# Fitting a nanobody to the helices of an Hpt domain

A protein surface that mixes hydrocarbon with polar and charged groups poses a chemical problem: a binder must cover the greasy parts without stripping water from polar atoms that it cannot pair with. The site considered here was such a surface, formed by helices of an Hpt domain protein from Marinomonas, and the binder was a nanobody of 118 residues. None of these binders was made or assayed; all structures and binding outcomes were computed.

Target sequence: MIDHAHLDSLIQLLGKDTINTIRLEFVDDSNEKMAQLMQAWEKRDHQELRQVSHSLKSASLNMAMQVFAKQCQLIETAATQHSEQGMQAIIDGLPAIHQASLDELEAYFL

Starting nanobody: EVQLVESGGGLVQPGGSLRLSCAASGFEIVSNFMSWVRQAPGKGLEWIGRIELLDNKDYNPSLQSLVTISRDNSKNTLYLQMNSLRAEDTATYYCARNIRFGDEFDYWGQGTTVTVSS

Structure prediction before any mutation:
Amino acid sequence: MIDHAHLDSLIQLLGKDTINTIRLEFVDDSNEKMAQLMQAWEKRDHQELRQVSHSLKSASLNMAMQVFAKQCQLIETAATQHSEQGMQAIIDGLPAIHQASLDELEAYFL
Amino acid sequence: EVQLVESGGGLVQPGGSLRLSCAASGFEIVSNFMSWVRQAPGKGLEWIGRIELLDNKDYNPSLQSLVTISRDNSKNTLYLQMNSLRAEDTATYYCARNIRFGDEFDYWGQGTTVTVSS
Repeated sequence: MIDHAHLDSLIQLLGKDTINTIRLEFVDDSNEKMAQLMQAWEKRDHQELRQVSHSLKSASLNMAMQVFAKQCQLIETAATQHSEQGMQAIIDGLPAIHQASLDELEAYFL
Repeated sequence: EVQLVESGGGLVQPGGSLRLSCAASGFEIVSNFMSWVRQAPGKGLEWIGRIELLDNKDYNPSLQSLVTISRDNSKNTLYLQMNSLRAEDTATYYCARNIRFGDEFDYWGQGTTVTVSS
């Protein structure tokens, strides 16, 4: 779930306490964006879906959540093309990947 | 006290290049998302791009081929390199600090003016 080399680089540069603080802010931000993403999908608002998935992808890459970020990229690409093919399956799987990624990230700081 | 001070603006010929600087004080840019934003005369704000943690970058797709954002953490300074400048790139250029992982900003510089004229 996590790019450990990326996370190690962040910790080396900024210190473990600093990255853990940023992680806690990311948890809140990513939960808010997940809710926004789900609402945008429910409304089939492709513009909002593209914007939120892009934002969530960017934040997630910064926190080394490469697997979750790849899912966000798939959603962003599909929303940009106004394509709904295969999208429900990605959306249905997204919460589990998100939570598993957050759990793995948290364990790194225990 | 957080301060952002842009510099490096001026008059440049079409096709020319220019590097803008943004000196930050009161915080460390290395741990923050930092953005460049511009405003052409009589127009709204246009986001150029940002630099993120570990120097990841996110650009406005319409400007991506013309600009490069970088920073020097030892000087606490953000840079915007602009190439192949056109008259439509005439604007006031601002650096701004992003709030967390969002698209909103809590601090702005005063801006530096770039004029591209033939």

Residues are numbered sequentially along each chain, not by an antibody scheme. Each mutant was built from the current lead, the best design up to that point, and compared with it.

## 1. E52D

In the binder's CDR2 loop, Glu52 hydrogen-bonded to target Ser58 and Asn62 and rested against the latter. All told, the E52D mutant was predicted to bind far more weakly, and the starting design remained the lead.

The mutant could not be placed reliably on the target. Aspartate keeps the charge but is one methylene shorter, so insufficient reach was a plausible cause.

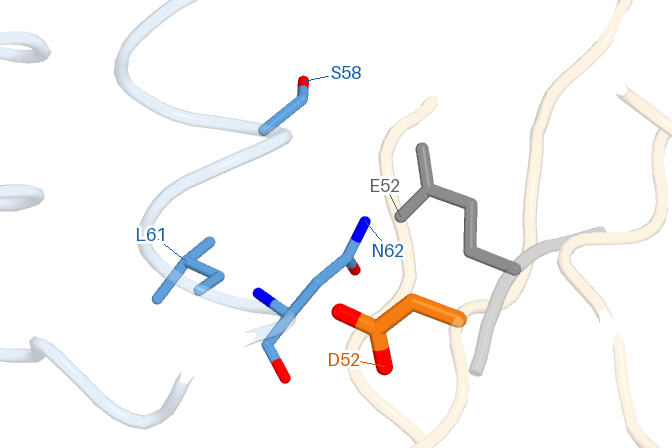
E52D, with the old side chain in gray, the new one in orange, and target Ser58, Leu61 and Asn62 in blue. Throughout, dashed lines are the polar contacts of just the one model drawn; the text follows the consensus of the predictions, so the two can differ.

## 2. G102R

Gly102, in the binder's CDR3, had no lasting contact with the target. The predicted effect of G102R was improved engagement, and this mutant became the current lead.

The arginine formed salt bridges with target Asp29 and Glu32, and this charge pairing probably explained the gain. Binder Leu53 and Arg100 also settled against target Ile22, and binder Phe101 against target Glu25, although binder Arg50 lost its hydrogen bond to target Ser58.

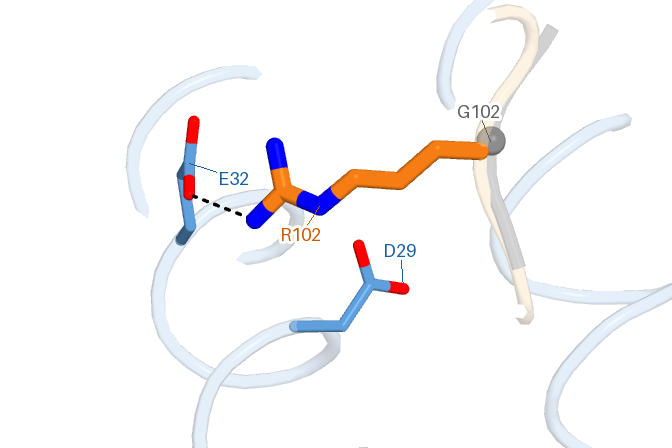
G102R beside target Asp29 and Glu32.

## 3. R100Y

Arg100 of CDR3 lay against target Ile22 and formed a salt bridge with target Glu25. With R100Y present, the binder's hold was expected to loosen greatly, so arginine stayed.

Tyrosine touched both residues but could not supply the charge, which was probably the main cost. The salt bridge from binder Arg102 to target Asp29 also disappeared.

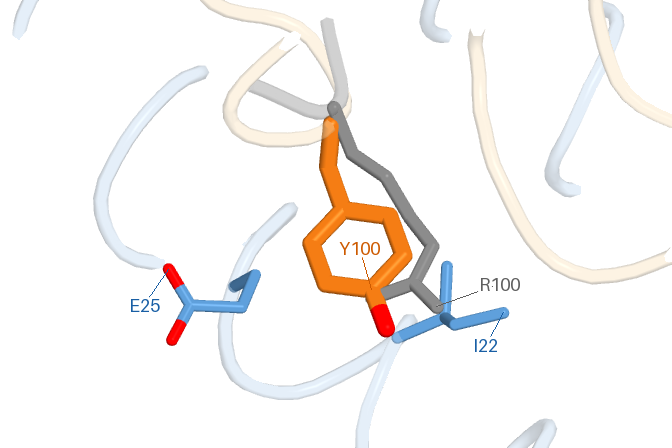
R100Y with target Ile22 and Glu25.

## 4. F101W

Phe101 of CDR3 nestled among target Ile22, Glu25, Phe26, Asp29, Ala59 and Met63, while its backbone hydrogen-bonded to target Lys33. The calculation estimated that F101W diminished binding, and the lead was unchanged.

Tryptophan kept these contacts, reached target Asn62 and hydrogen-bonded to the backbone of target Ile22, but binder Leu53 lost touch with that isoleucine. The larger ring may have crowded the site: additional contacts need not mean a better fit.

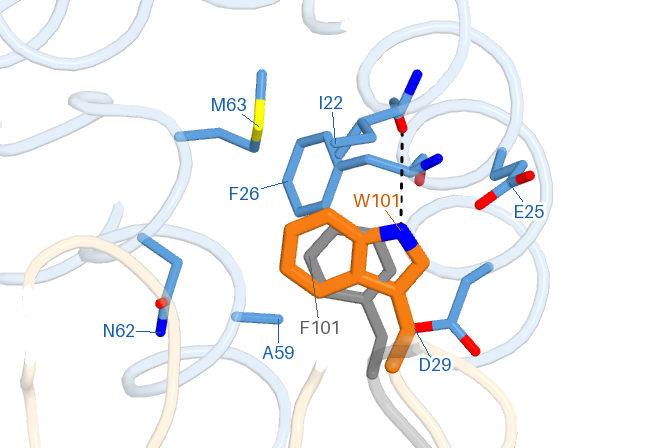
F101W among target Ile22, Phe26, Ala59, Met63 and their neighbors.

## 5. N32E

Asn32, in the binder's CDR1, made no persistent target contact. The predicted outlook for N32E was positive, and the replacement was carried forward.

The glutamate made none either, so the contacts did not explain the gain.

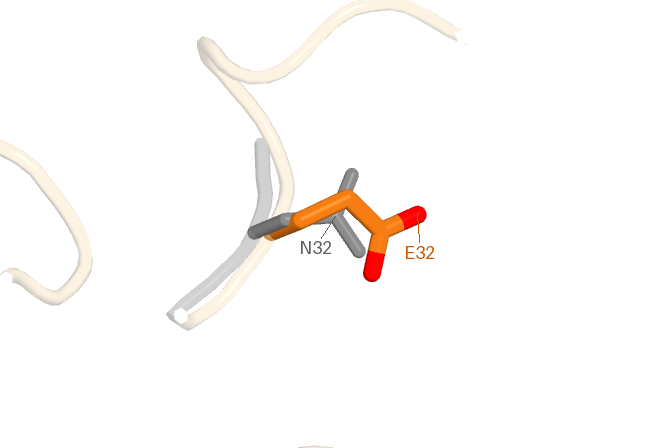
N32E, with no target residue near enough to be drawn.

## 6. L53S

Leu53 of CDR2 touched target Leu10, Ile22 and Asn62, and its backbone hydrogen-bonded to that asparagine. Overall, the L53S mutant was predicted to bind much more weakly and was set aside.

Serine kept the backbone bond and added a side-chain bond to target Asn62, but the packing vanished, as did that of binder Ser31 on target Leu14. A hydrogen bond apparently could not repay the loss of buried hydrocarbon.

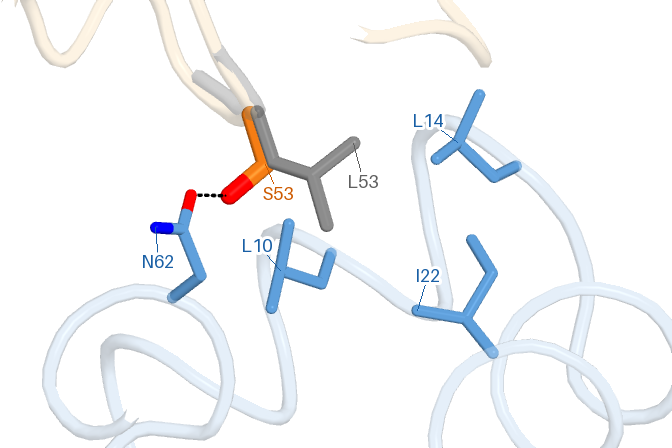
L53S with target Leu10, Leu14, Ile22 and Asn62.

## 7. F101L

Binder Phe101 still occupied its broad site, which included target Phe26, Ala59 and Met63. Modelled engagement with F101L was reduced relative to the current lead, which kept phenylalanine.

Leucine reached only target Ile22, Phe26 and Met63, and the backbone bond to target Lys33 was lost. Binder Arg102 also came close to the like charge of that lysine. Together with F101W, this suggested a site matched to the size and shape of a phenyl ring.

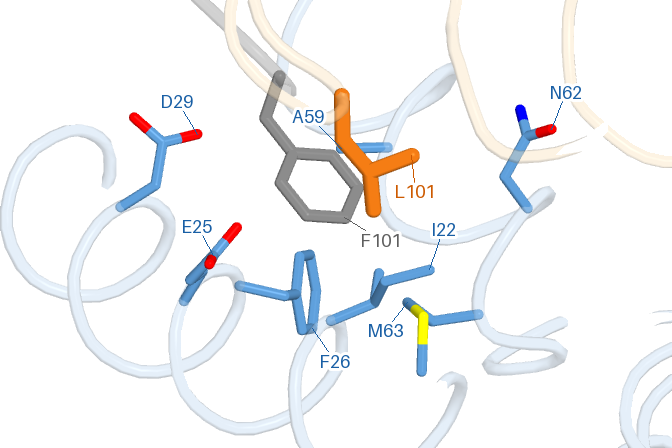
F101L among target Ile22, Phe26, Ala59, Met63 and their neighbors.

## 8. V30M/F33H/L53Q

In CDR1, Val30 lay against target Leu13 and Leu14, and binder Phe33 against target Asn62; binder Leu53 touched target Leu10, Ile22 and Asn62. Given V30M/F33H/L53Q, the binder's grip was expected to slacken severely, and none of the replacements was kept.

No trustworthy arrangement of the complex emerged. A polar residue at position 53 may have hurt, as serine had, but the three effects could not be separated.

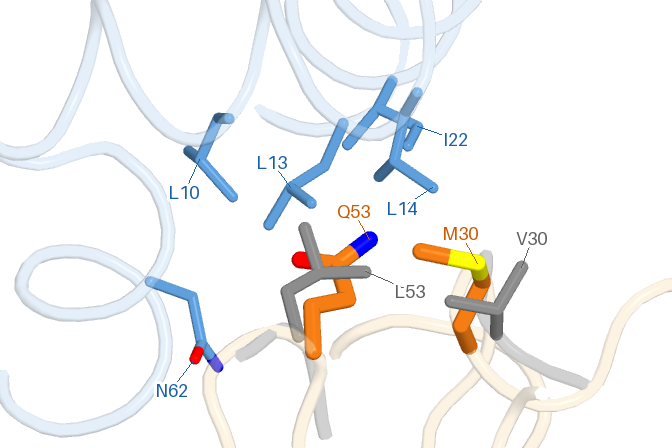
L53Q and V30M with target Leu10, Leu13, Leu14, Ile22 and Asn62.

## 9. V30I/R102G/E104D

Binder Val30 touched target Leu13 and Leu14, binder Arg102 was at this stage paired with target Glu32, and Glu104 of CDR3 had no stable target partner. Modelling indicated that V30I/R102G/E104D weakened binding, so the lead stood.

Isoleucine kept the valine's contacts, and the aspartate gained none. Loss of the salt bridge at position 102 was the likeliest cause, in agreement with mutant 2.

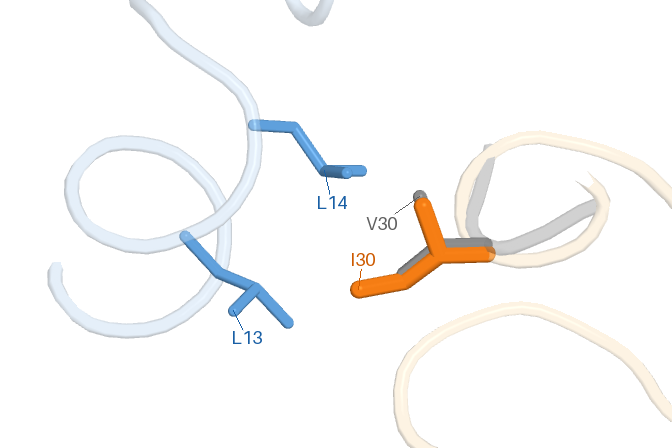
V30I beside target Leu13 and Leu14.

## 10. N56Y

Asn56 of CDR2 only grazed target His6, Leu61 and Asn62. The binding forecast for N56Y was roughly neutral, and the lead retained asparagine.

Tyrosine packed against these residues and hydrogen-bonded to the histidine, while binder Glu52 lost its packing on target Asn62. Gain and loss may have cancelled.

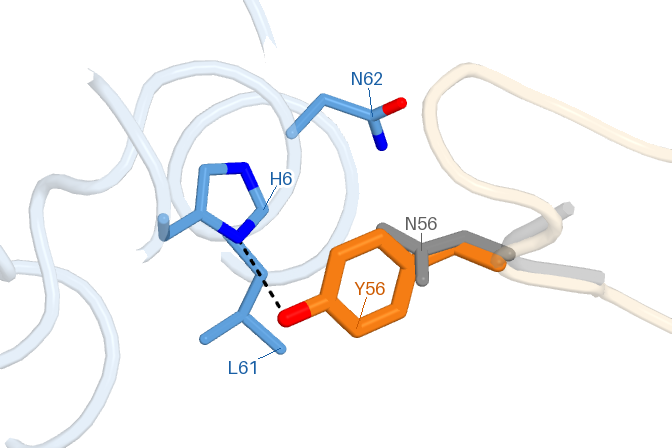
N56Y with target His6, Leu61 and Asn62.

## 11. F33A/D58E/R102K

Binder Phe33 touched target Asn62, Asp58 of CDR2 hydrogen-bonded to target His54, and binder Arg102 paired with target Glu32. Taken as a whole, F33A/D58E/R102K was predicted to bind far more weakly and was dropped.

The new glutamate kept the bond to target His54, and the lysine bridged to target Asp29 and Glu32, but the alanine had no consistent contact. Removal of the ring was therefore the chief suspect, although it was not tested alone.

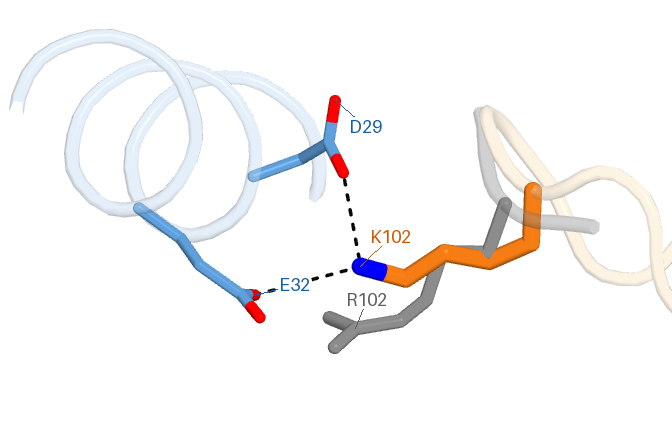
R102K beside target Asp29 and Glu32.

## 12. E32Y/N56L/D58L

The binder's own Glu32 lacked a regular target contact, its Asn56 brushed target His6, Leu61 and Asn62, and its Asp58 bonded to target His54. Predicted engagement fell sharply with E32Y/N56L/D58L, leaving the lead in place.

The tyrosine found no partner, and both leucines only skimmed the target. The bond to target His54 was gone, and binder Phe101 lost contact with target Glu25 and Asp29. These losses, or removal of the glutamate favored in mutant 5, could have contributed.

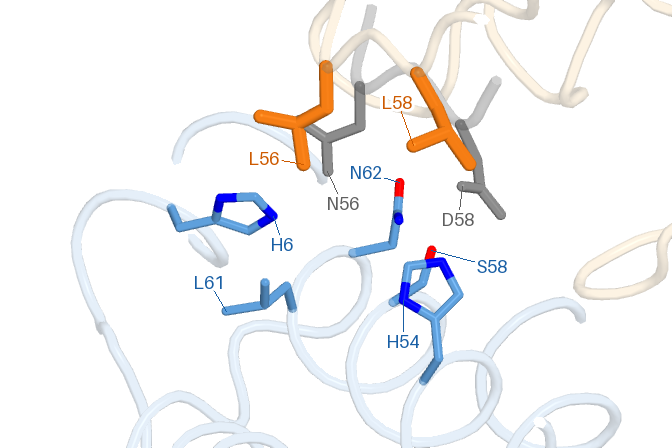
N56L and D58L with target His6, His54, Ser58, Leu61 and Asn62.

## 13. S31D/L53F/F101M

Ser31 of CDR1 touched target Leu14, binder Leu53 met target Leu10, Ile22 and Asn62, and binder Phe101 filled the site around target Phe26. With S31D/L53F/F101M, the hold was expected to loosen, and the mutant was not adopted.

The new phenylalanine added contact with target Leu14, which the aspartate scarcely reached. Methionine retained only target Phe26, Ala59 and Met63. Poorer filling of that site, as with F101L, may have outweighed new hydrogen bonds elsewhere to target Ser55 and Ser58.

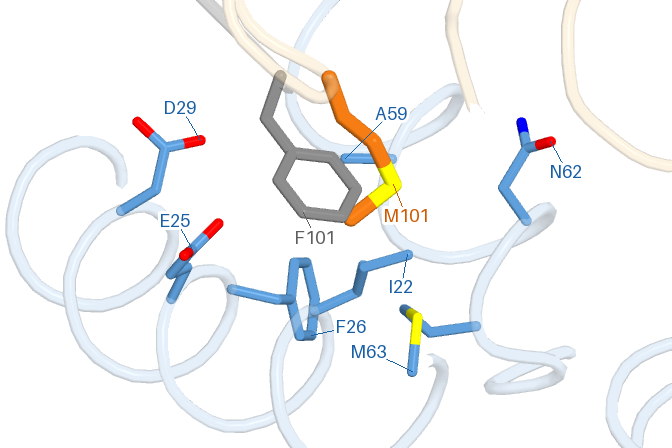
F101M among target Ile22, Phe26, Ala59, Met63 and their neighbors.

## 14. S31R/L53F/R100S

Binder Ser31 and Leu53 had the contacts just described, and binder Arg100 engaged target Ile22 and Glu25. The calculation estimated that S31R/L53F/R100S greatly diminished binding, so the lead was retained.

The new arginine bonded to the backbone of target Leu14, but the serine offered target Glu25 only a hydrogen bond in place of a salt bridge. Backbone bonds from binder positions 53 and 101 were also lost. The missing charge plausibly contributed, as in R100Y.

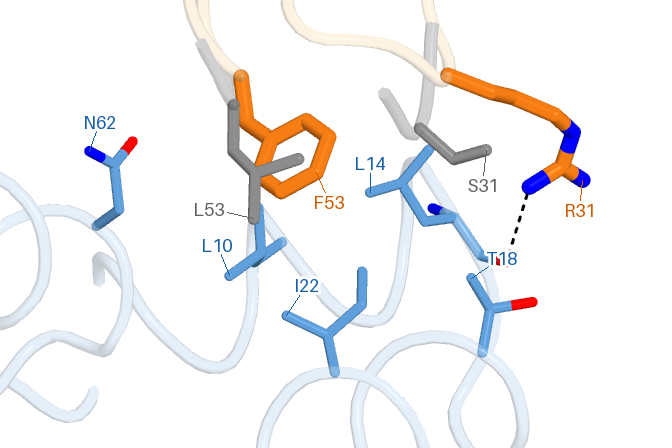
L53F and S31R with target Leu10, Leu14, Thr18, Ile22 and Asn62.

## 15. N56T

Binder Asn56 still made only glancing contact with target His6, Leu61 and Asn62. The computed outlook for N56T was about neutral, and the lead did not change.

Threonine made no sustained contact, suggesting that the asparagine had contributed little.

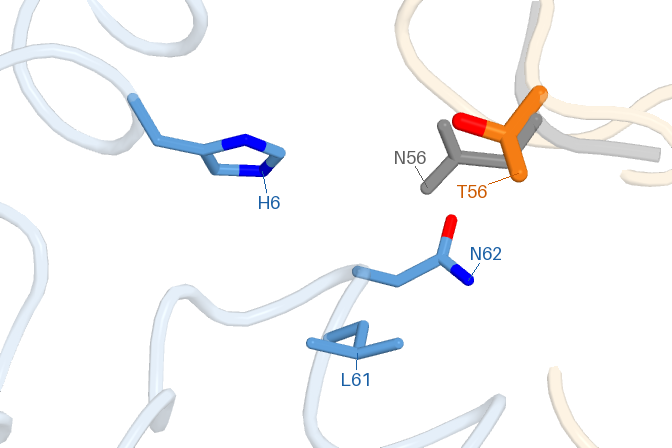
N56T near target His6, Leu61 and Asn62.

## 16. L53I/N56E/R100K

Binder Leu53 touched target Leu10, Ile22 and Asn62, binder Asn56 sat at the interface margin, and binder Arg100 paired with target Glu25. In sum, L53I/N56E/R100K was predicted to bind much more weakly and was discarded.

Isoleucine lost target Ile22 and the backbone bond to target Asn62, and glutamate found no partner. Lysine, despite its charge, formed no salt bridge. Binder Phe33 also lost its contact. Seemingly conservative changes of shape may thus have been costly, though none was isolated.

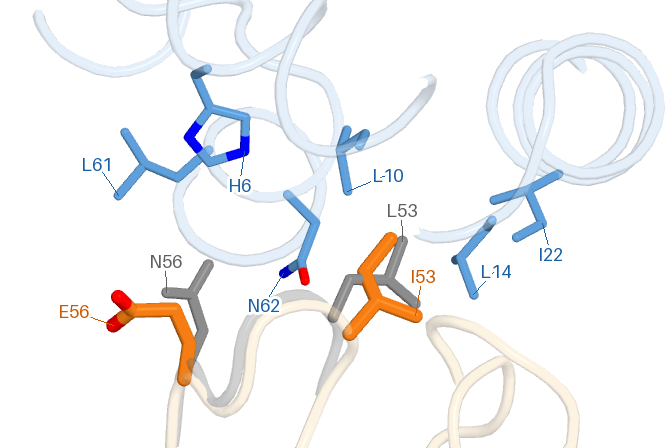
L53I and N56E with target His6, Leu10, Leu14, Ile22, Leu61 and Asn62.

## 17. I29L/F33W/N56L

Ile29 of CDR1 had no lasting target contact, binder Phe33 touched only target Asn62, and binder Asn56 remained marginal. With I29L/F33W/N56L, predicted engagement improved, and the mutant became the current lead.

Binder Trp33 spread over target Ser58, Ala59 and Asn62 and hydrogen-bonded to the last. Binder Leu56 packed against target Leu61 and Asn62, while binder Leu29 stayed unengaged. The wider coverage probably outweighed the loss of contacts from binder Glu52 to target Ser58 and from binder Leu53 to target Ile22, but no single replacement could be credited.

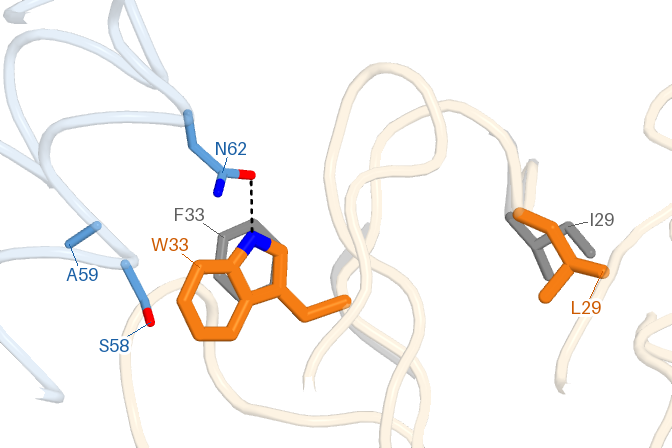
F33W and I29L with target Ser58, Ala59 and Asn62.

## 18. S31R

Binder Ser31 rested on target Leu14. With S31R present, the binder's hold was expected to stay about the same, and serine was kept.

Arginine exchanged that packing for a hydrogen bond to target Thr18, while binder Leu53 shifted its packing from target Asn62 to Ile22. These appeared to be even trades.

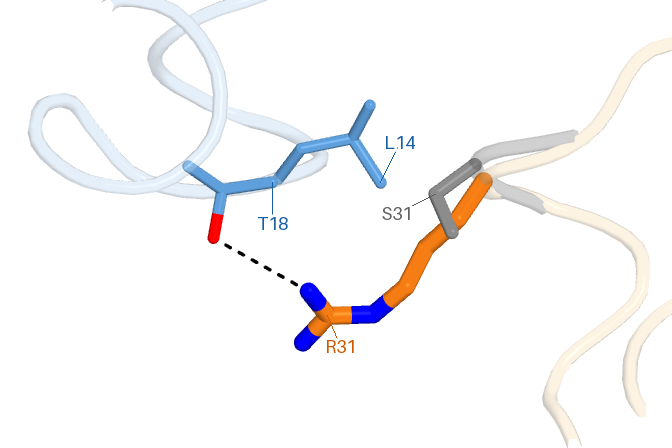
S31R beside target Leu14 and Thr18.

## What the target asked of a binder

The best design overall was mutant 17, which carried I29L/N32E/F33W/N56L/G102R. It was predicted to bind far better than the start, and its interface was modelled with confidence.

Final nanobody: EVQLVESGGGLVQPGGSLRLSCAASGFELVSEWMSWVRQAPGKGLEWIGRIELLDLKDYNPSLQSLVTISRDNSKNTLYLQMNSLRAEDTATYYCARNIRFRDEFDYWGQGTTVTVSS

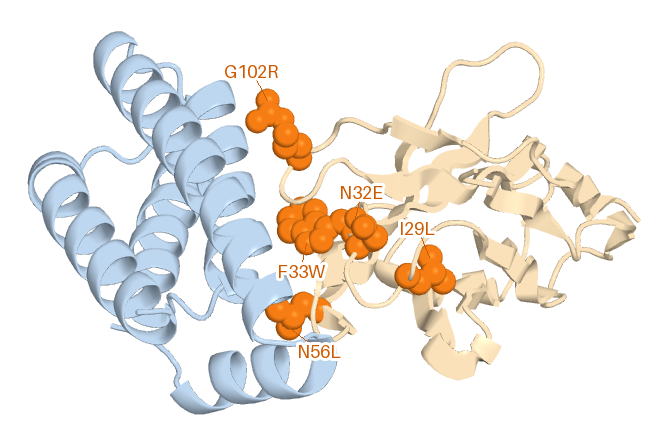
The whole final complex, with the target in pale blue, the binder in pale orange, and side chains that differ from the start as orange spheres.

In CDR3, the predictions favored phenylalanine at position 101, seated among target Ile22, Phe26, Ala59 and Met63. It was flanked by arginines at 100 and 102, the first paired with target Glu25 and the second with target Asp29 and Glu32.

In the other loops, they favored nonpolar Val30, Leu53 and Leu54 over the target's Leu10, Leu13 and Leu14. Binder Glu52, Trp33 and Leu56 surrounded target Asn62, and binder Asp58 bonded to target His54. Glutamate was preferred at binder position 32 for no visible reason, whereas positions 31 and 56 tolerated some variety.

The predictions argued against shortening binder Glu52, making position 53 polar, giving up either CDR3 salt-bridging arginine, or replacing the phenyl ring at 101 with something larger or smaller.